The nanobody described here covers a patch of a bacterial ferredoxin formed by helical segments, the loops beside them and a stretch of strand. This surface mixes hydrophobic side chains with exposed backbone groups and a few charges.

Target sequence: MAGGGSVSAPSTEANGKRGPRGTVVIDAERCKGCELCIPACPPEVLRMSSNRNASGYLLPELLEGCTGCGACLMVCPDFCFEVYRFDPKAAEGA

Starting nanobody: QVQLQESGGGLVQPGGSLRLSCAASGFTHDNYNMSWVRQAPGEGREWVSTIDWRDGITYYADSVKGRFTIARDNVKNTLYLLMDSLKSDDTAVYYCARLEFDYPLRLYWGQGTQVTVSS

All structures and effects on binding are computed rather than measured. Numbering is sequential along each chain and follows no antibody scheme. Each round mutates the reference, the best design up to that point, and is judged against it.

## Round 1: positions 52 and 57

Mutating aspartate 52 and isoleucine 57 to lysine, both in CDR2, is strongly disfavored by the calculation. In the reference, Asp52 forms salt bridges with target Arg21 and Arg85, and Ile57 rests on target Ala14. The variant cannot be placed reliably. Repulsion between lysine and the arginines is a plausible cause, although the two mutations cannot be separated.

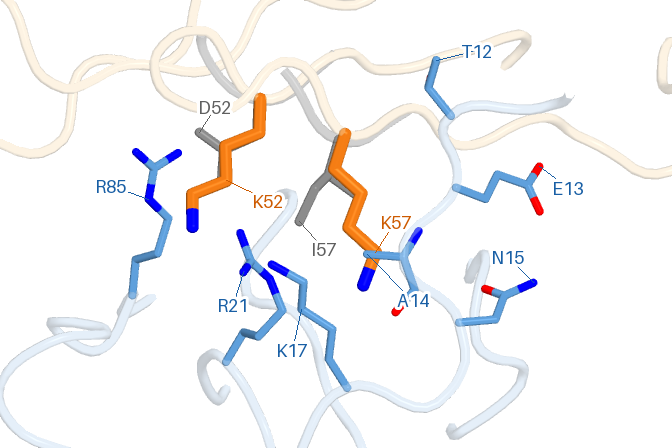
Aspartate 52 and isoleucine 57 to lysine, overlaid on the reference pose near target Ala14, Arg21 and Arg85, with old side chains gray, new ones orange and target residues blue. Here and below, any dashes link polar atoms that lie close in one sampled model; the discussion ignores those that don't recur across predictions.

## Round 2: position 107

Changing leucine 107 to isoleucine in CDR3 leaves the ranking about level, and the reference stands. Leucine touches target Leu73 and Met74, whereas its isomer reaches only Leu73. New contacts elsewhere, including a hydrogen bond from binder Asn33 to target Arg85, may compensate.

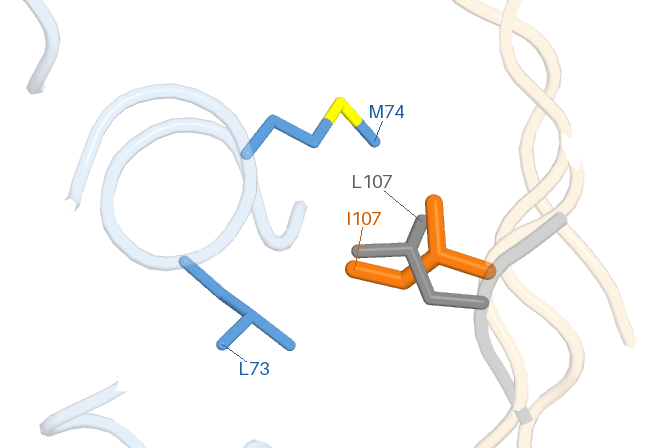
Leucine 107 to isoleucine, beside target Leu73 and Met74.

## Round 3: position 52

The mutation of aspartate 52 to asparagine ranks worse and is dropped. The amide is nearly the same size as the acid but cannot form its salt bridges with target Arg21 and Arg85. No dependable pose emerges, yet so conservative a change suggests that the negative charge itself matters.

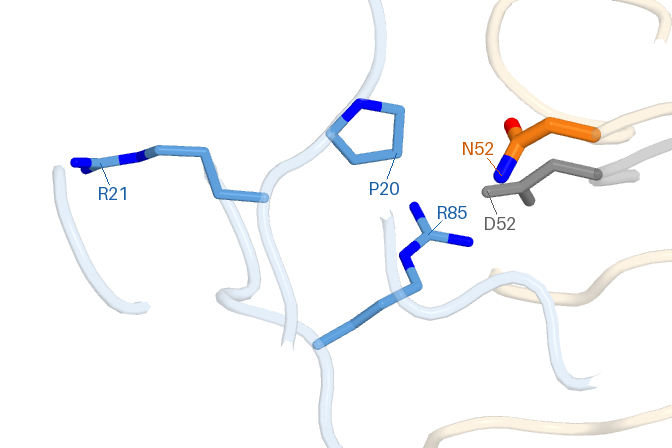
Aspartate 52 to asparagine, with target Pro20, Arg21 and Arg85.

## Round 4: position 33

With asparagine 33 changed to serine in CDR1, the design ranks about the same, so asparagine stays. Asn33 hydrogen-bonds to the backbone of target Cys69, while the shorter serine only grazes Cys69 and Met74. That bond may be dispensable, or offset by a new one from the backbone of binder Tyr60 to target Asn15.

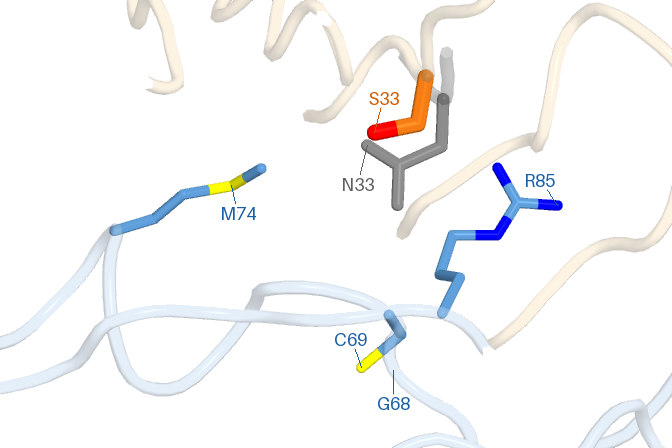
Asparagine 33 to serine, near target Cys69 and Met74.

## Round 5: position 105

On mutating leucine 105 to threonine in CDR3, the modelled interface improves, and the variant becomes the reference. Leucine lies against target Val83, whereas threonine hydrogen-bonds to its backbone, suggesting that a small polar group suits this strand better.

The pose also shifts. Binder Arg72 gains a backbone-to-backbone hydrogen bond with target Ser8, binder Asp73 and Tyr80 meet target Val7, and binder Asn31 loses its bond to target Arg85.

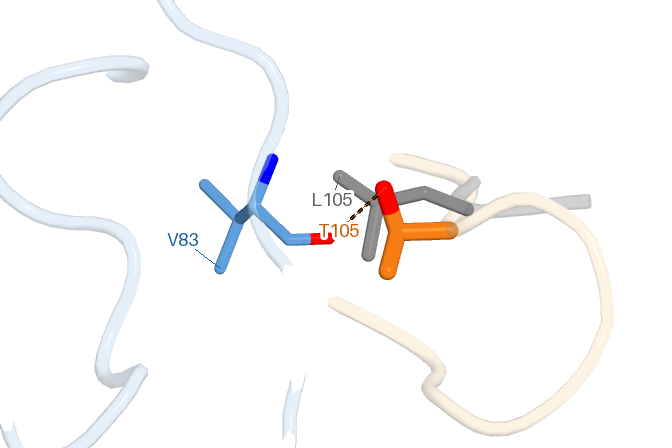
Leucine 105 to threonine at target Val83, with the old binder overlaid on the new pose.

## Round 6: position 33

Changing asparagine 33 to phenylalanine makes the modelled interface deteriorate, and the mutation is discarded. The ring contacts target Gly68, Cys69 and Arg85 but cannot replace the hydrogen bond to the Cys69 backbone. The binder moves, perhaps to accommodate the bulk, losing the salt bridges from its Asp52 and Asp55 to target Arg21 and the bond to target Ser8.

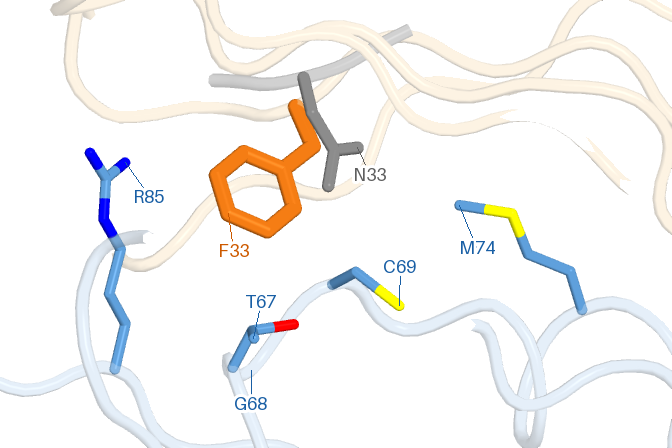
Asparagine 33 to phenylalanine, with target Gly68, Cys69 and Arg85.

## Round 7: position 59

Mutating tyrosine 59 to arginine in CDR2 makes little difference to the ranking, and the reference is retained. Tyrosine lies against target Asn15 and Pro42, while arginine keeps only Pro42. The pose shifts and sheds the same links to target Arg21 and Ser8 as in round 6, so their loss alone probably does not explain that earlier result.

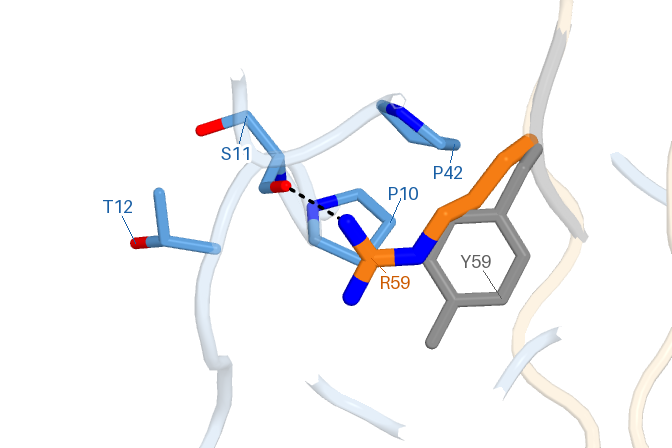
Tyrosine 59 to arginine near target Thr12 and Pro42, with the old binder overlaid on the new pose.

## Round 8: positions 55 and 101

Together, aspartate 55 to glycine in CDR2 and phenylalanine 101 to tyrosine in CDR3 rank far worse, and neither is kept. In the reference, Asp55 pairs with target Arg21, and Phe101 sits against target Gly68 and Arg85. The variant has no trustworthy pose. Lost charge or a more flexible CDR2 could contribute, but this round isolates neither mutation.

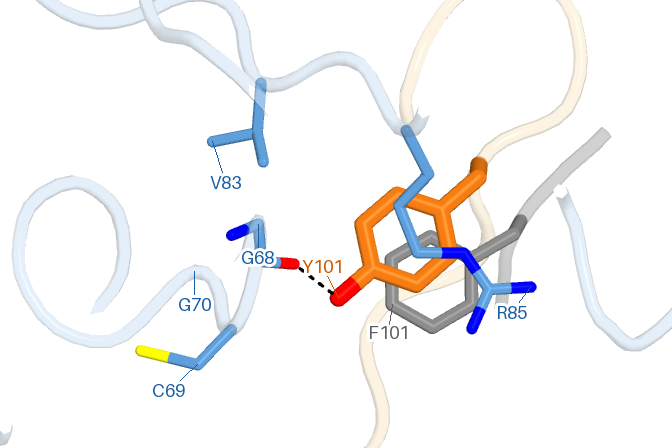
Phenylalanine 101 to tyrosine, with target Gly68, Val83 and Arg85.

## Round 9: position 59

The change of tyrosine 59 to tryptophan is roughly neutral in the calculation and is not adopted. The larger ring keeps target Pro42 and exchanges Asn15 for Pro20. The pose again shifts, losing the links to target Arg21 and Ser8, and the added aromatic surface brings no evident net benefit.

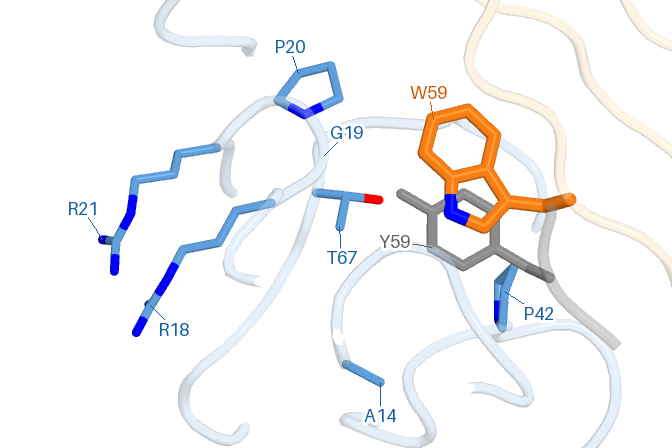
Tyrosine 59 to tryptophan, among target Pro20, Arg21 and Pro42.

## Round 10: positions 52 and 55

Combining aspartate 52 to glycine with aspartate 55 to tyrosine is heavily disfavored, leaving the reference in place. Both acids pair with target Arg21, and Asp52 also with Arg85. The variant's placement is uncertain, but the result fits round 3 in suggesting that CDR2 needs negative charge.

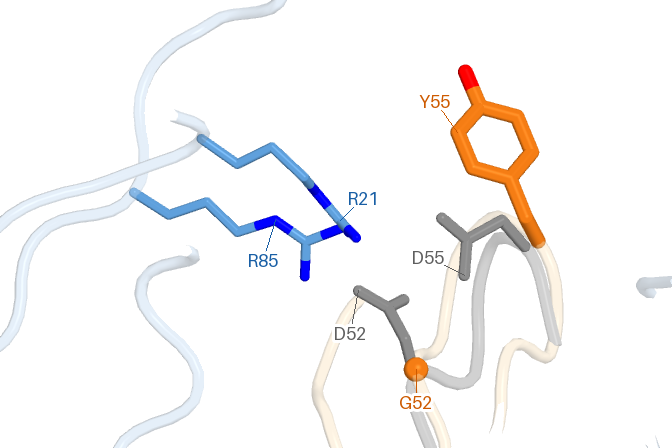
Aspartate 52 to glycine and aspartate 55 to tyrosine, overlaid on the reference pose beside target Arg21 and Arg85.

## Round 11: position 59

The mutation of tyrosine 59 to leucine ranks better and is carried forward. Leucine keeps the contact with target Pro42 and gives up Asn15. As the pose shifts, the salt bridges to target Arg21 and the bond to Ser8 disappear. Arginine and tryptophan also keep Pro42 and incur these losses, so the contacts do not explain the gain. A compact aliphatic group may simply fit the proline ring better.

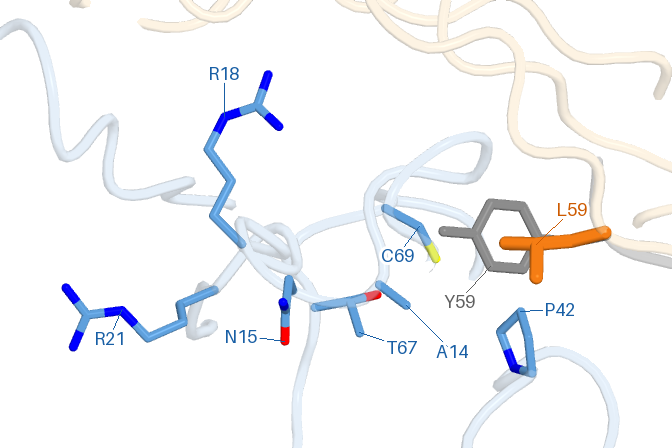
Tyrosine 59 to leucine, with target Asn15, Arg21 and Pro42.

## Round 12: position 104

Changing proline 104 to tyrosine in CDR3 leaves the ranking essentially unchanged, and proline stays. Neither residue touches the target consistently, which probably explains the indifference.

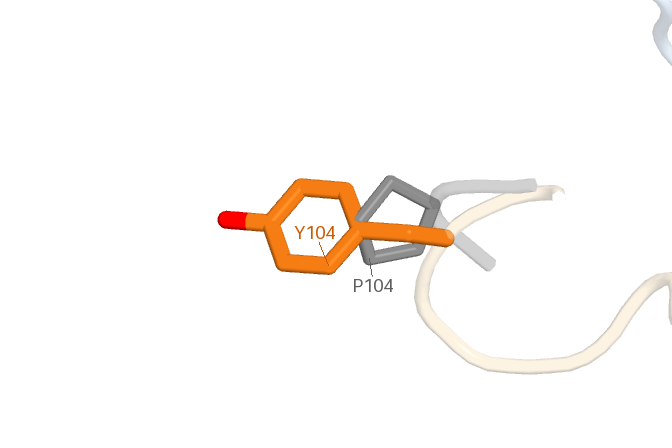
Proline 104 to tyrosine, with no target residue near enough to be shown.

## Round 13: positions 52 and 101

Aspartate 52 to glutamate, paired with phenylalanine 101 to tyrosine, is favored by the calculation, and both enter the reference. In a shifted pose, the longer acid preserves the salt bridge to target Arg85. Tyr101 retains the ring contacts with target Gly68 and Arg85 and adds hydrogen bonds to Arg85 and the Gly68 backbone. These bonds are a plausible source of the gain, but neither mutation is tested alone. Tyrosine is tolerated here, which points toward Gly55 as the likelier problem in round 8.

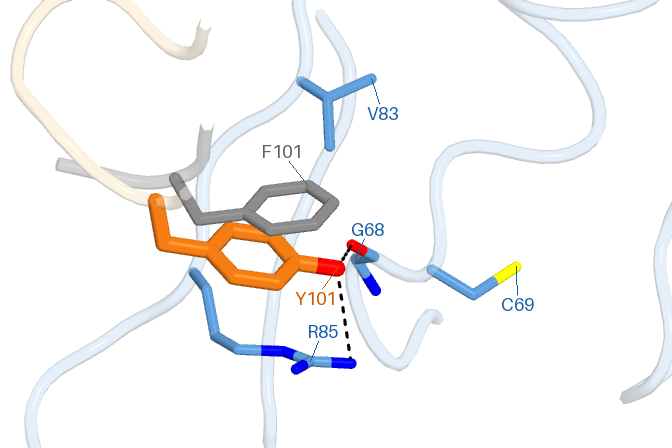
Phenylalanine 101 to tyrosine, beside target Gly68, Cys69 and Arg85.

## Round 14: positions 35 and 59

With serine 35 changed to glutamine in CDR1 and leucine 59 to phenylalanine, the modelled interface deteriorates sharply, and both are discarded. Ser35 touches target Met74, whereas glutamine also reaches Ala71 and hydrogen-bonds to the Cys69 backbone. Phe59 still meets target Pro42, and the shifted pose brings binder Leu99 onto target Val83. These added contacts do not account for the decline. Crowding at position 35 is a reasonable guess, since position 59 has already accommodated aromatic rings.

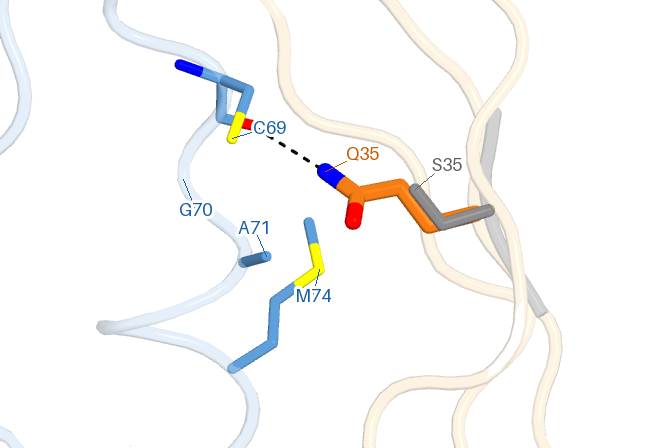
Serine 35 to glutamine, with target Cys69, Ala71 and Met74.

## Round 15: position 35

Mutating serine 35 to glycine ranks far worse, so serine remains. The contact with target Met74 vanishes and the pose shifts, breaking the hydrogen bond from binder Arg45 to the backbone of target Cys76. Binder Leu99 gains contact with target Val83, and binder Asp62 moves away from the like-charged target Glu44, but neither makes up the loss. Serine may help seat Met74 against the nanobody.

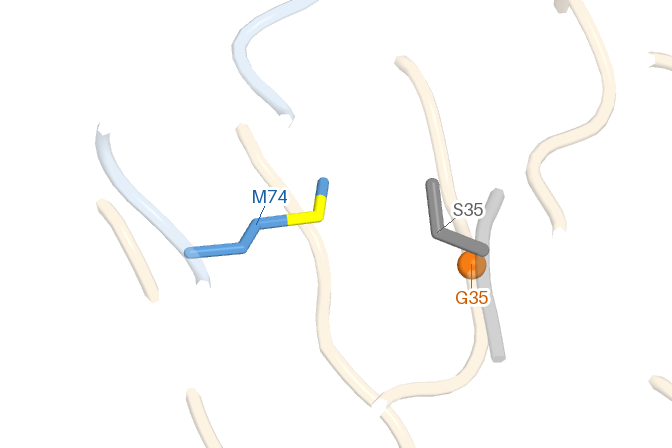
Serine 35 to glycine, next to target Met74.

## Round 16: position 33

The change of asparagine 33 to tryptophan is strongly disfavored and is not kept. The indole lies against target Pro20 and Cys69 in place of the hydrogen bond to the Cys69 backbone. In the altered pose, target Arg85 loses its hydrogen bond with binder Tyr101 and comes close to the like-charged binder Arg54. New contacts from binder Asn31 to target Arg85 and from binder Ile57 to target Pro20 do not compensate. With serine neutral and both aromatics disfavored, bulk is the likely difficulty.

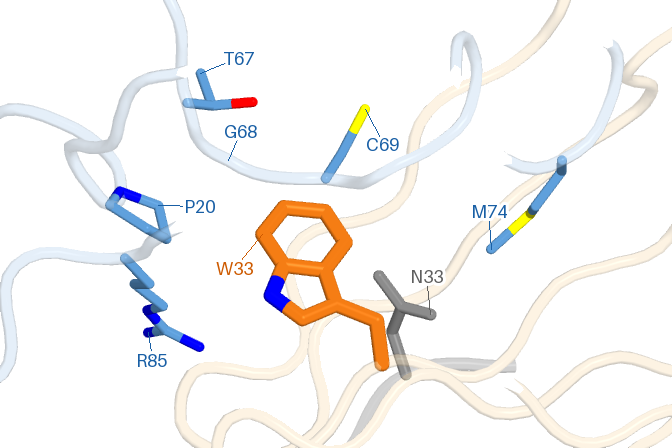
Asparagine 33 to tryptophan, near target Pro20, Cys69 and Arg85.

## The resulting design and the target's preferences

The best design is that of round 13, carrying aspartate 52 to glutamate, tyrosine 59 to leucine, phenylalanine 101 to tyrosine and leucine 105 to threonine. It ranks far better than the start, and its interface is predicted with moderate confidence.

Final nanobody: QVQLQESGGGLVQPGGSLRLSCAASGFTHDNYNMSWVRQAPGEGREWVSTIEWRDGITLYADSVKGRFTIARDNVKNTLYLLMDSLKSDDTAVYYCARLEYDYPTRLYWGQGTQVTVSS

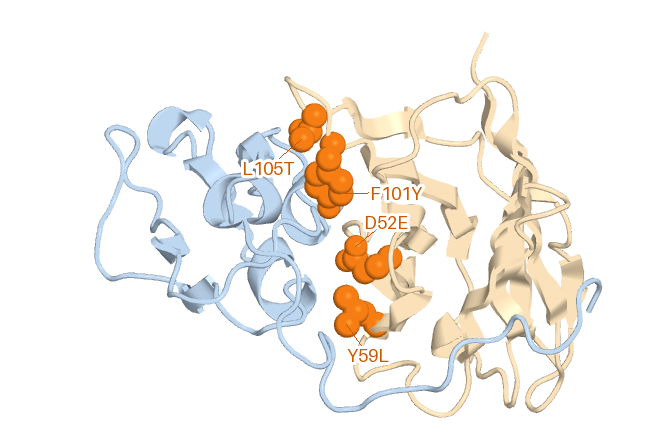
The final complex, with the target pale blue, the binder pale orange and the side chains that differ from the start as orange spheres.

The modelled interface centers on target Met74, surrounded by binder Ser35, Val37, Ala97, Leu107 and Trp109. Binder Arg45 hydrogen-bonds to the backbone of target Met74 and Cys76, and binder Trp47 covers target Ala40, Pro42 and Ala71. The framework positions are never mutated, so their importance is inferred from contacts alone.

Around this core, the predictions favor an acid at binder position 52 facing target Arg85, best as glutamate together with tyrosine at 101. They also favor leucine at 59 against target Pro42, threonine at 105 bonding to the backbone of target Val83, and small polar side chains at 33 and 35. Salt bridges to target Arg21 appear dispensable. The calculation disfavors removing the charge at 52, placing aromatic rings at 33, and removing or, less certainly, enlarging the side chain at 35.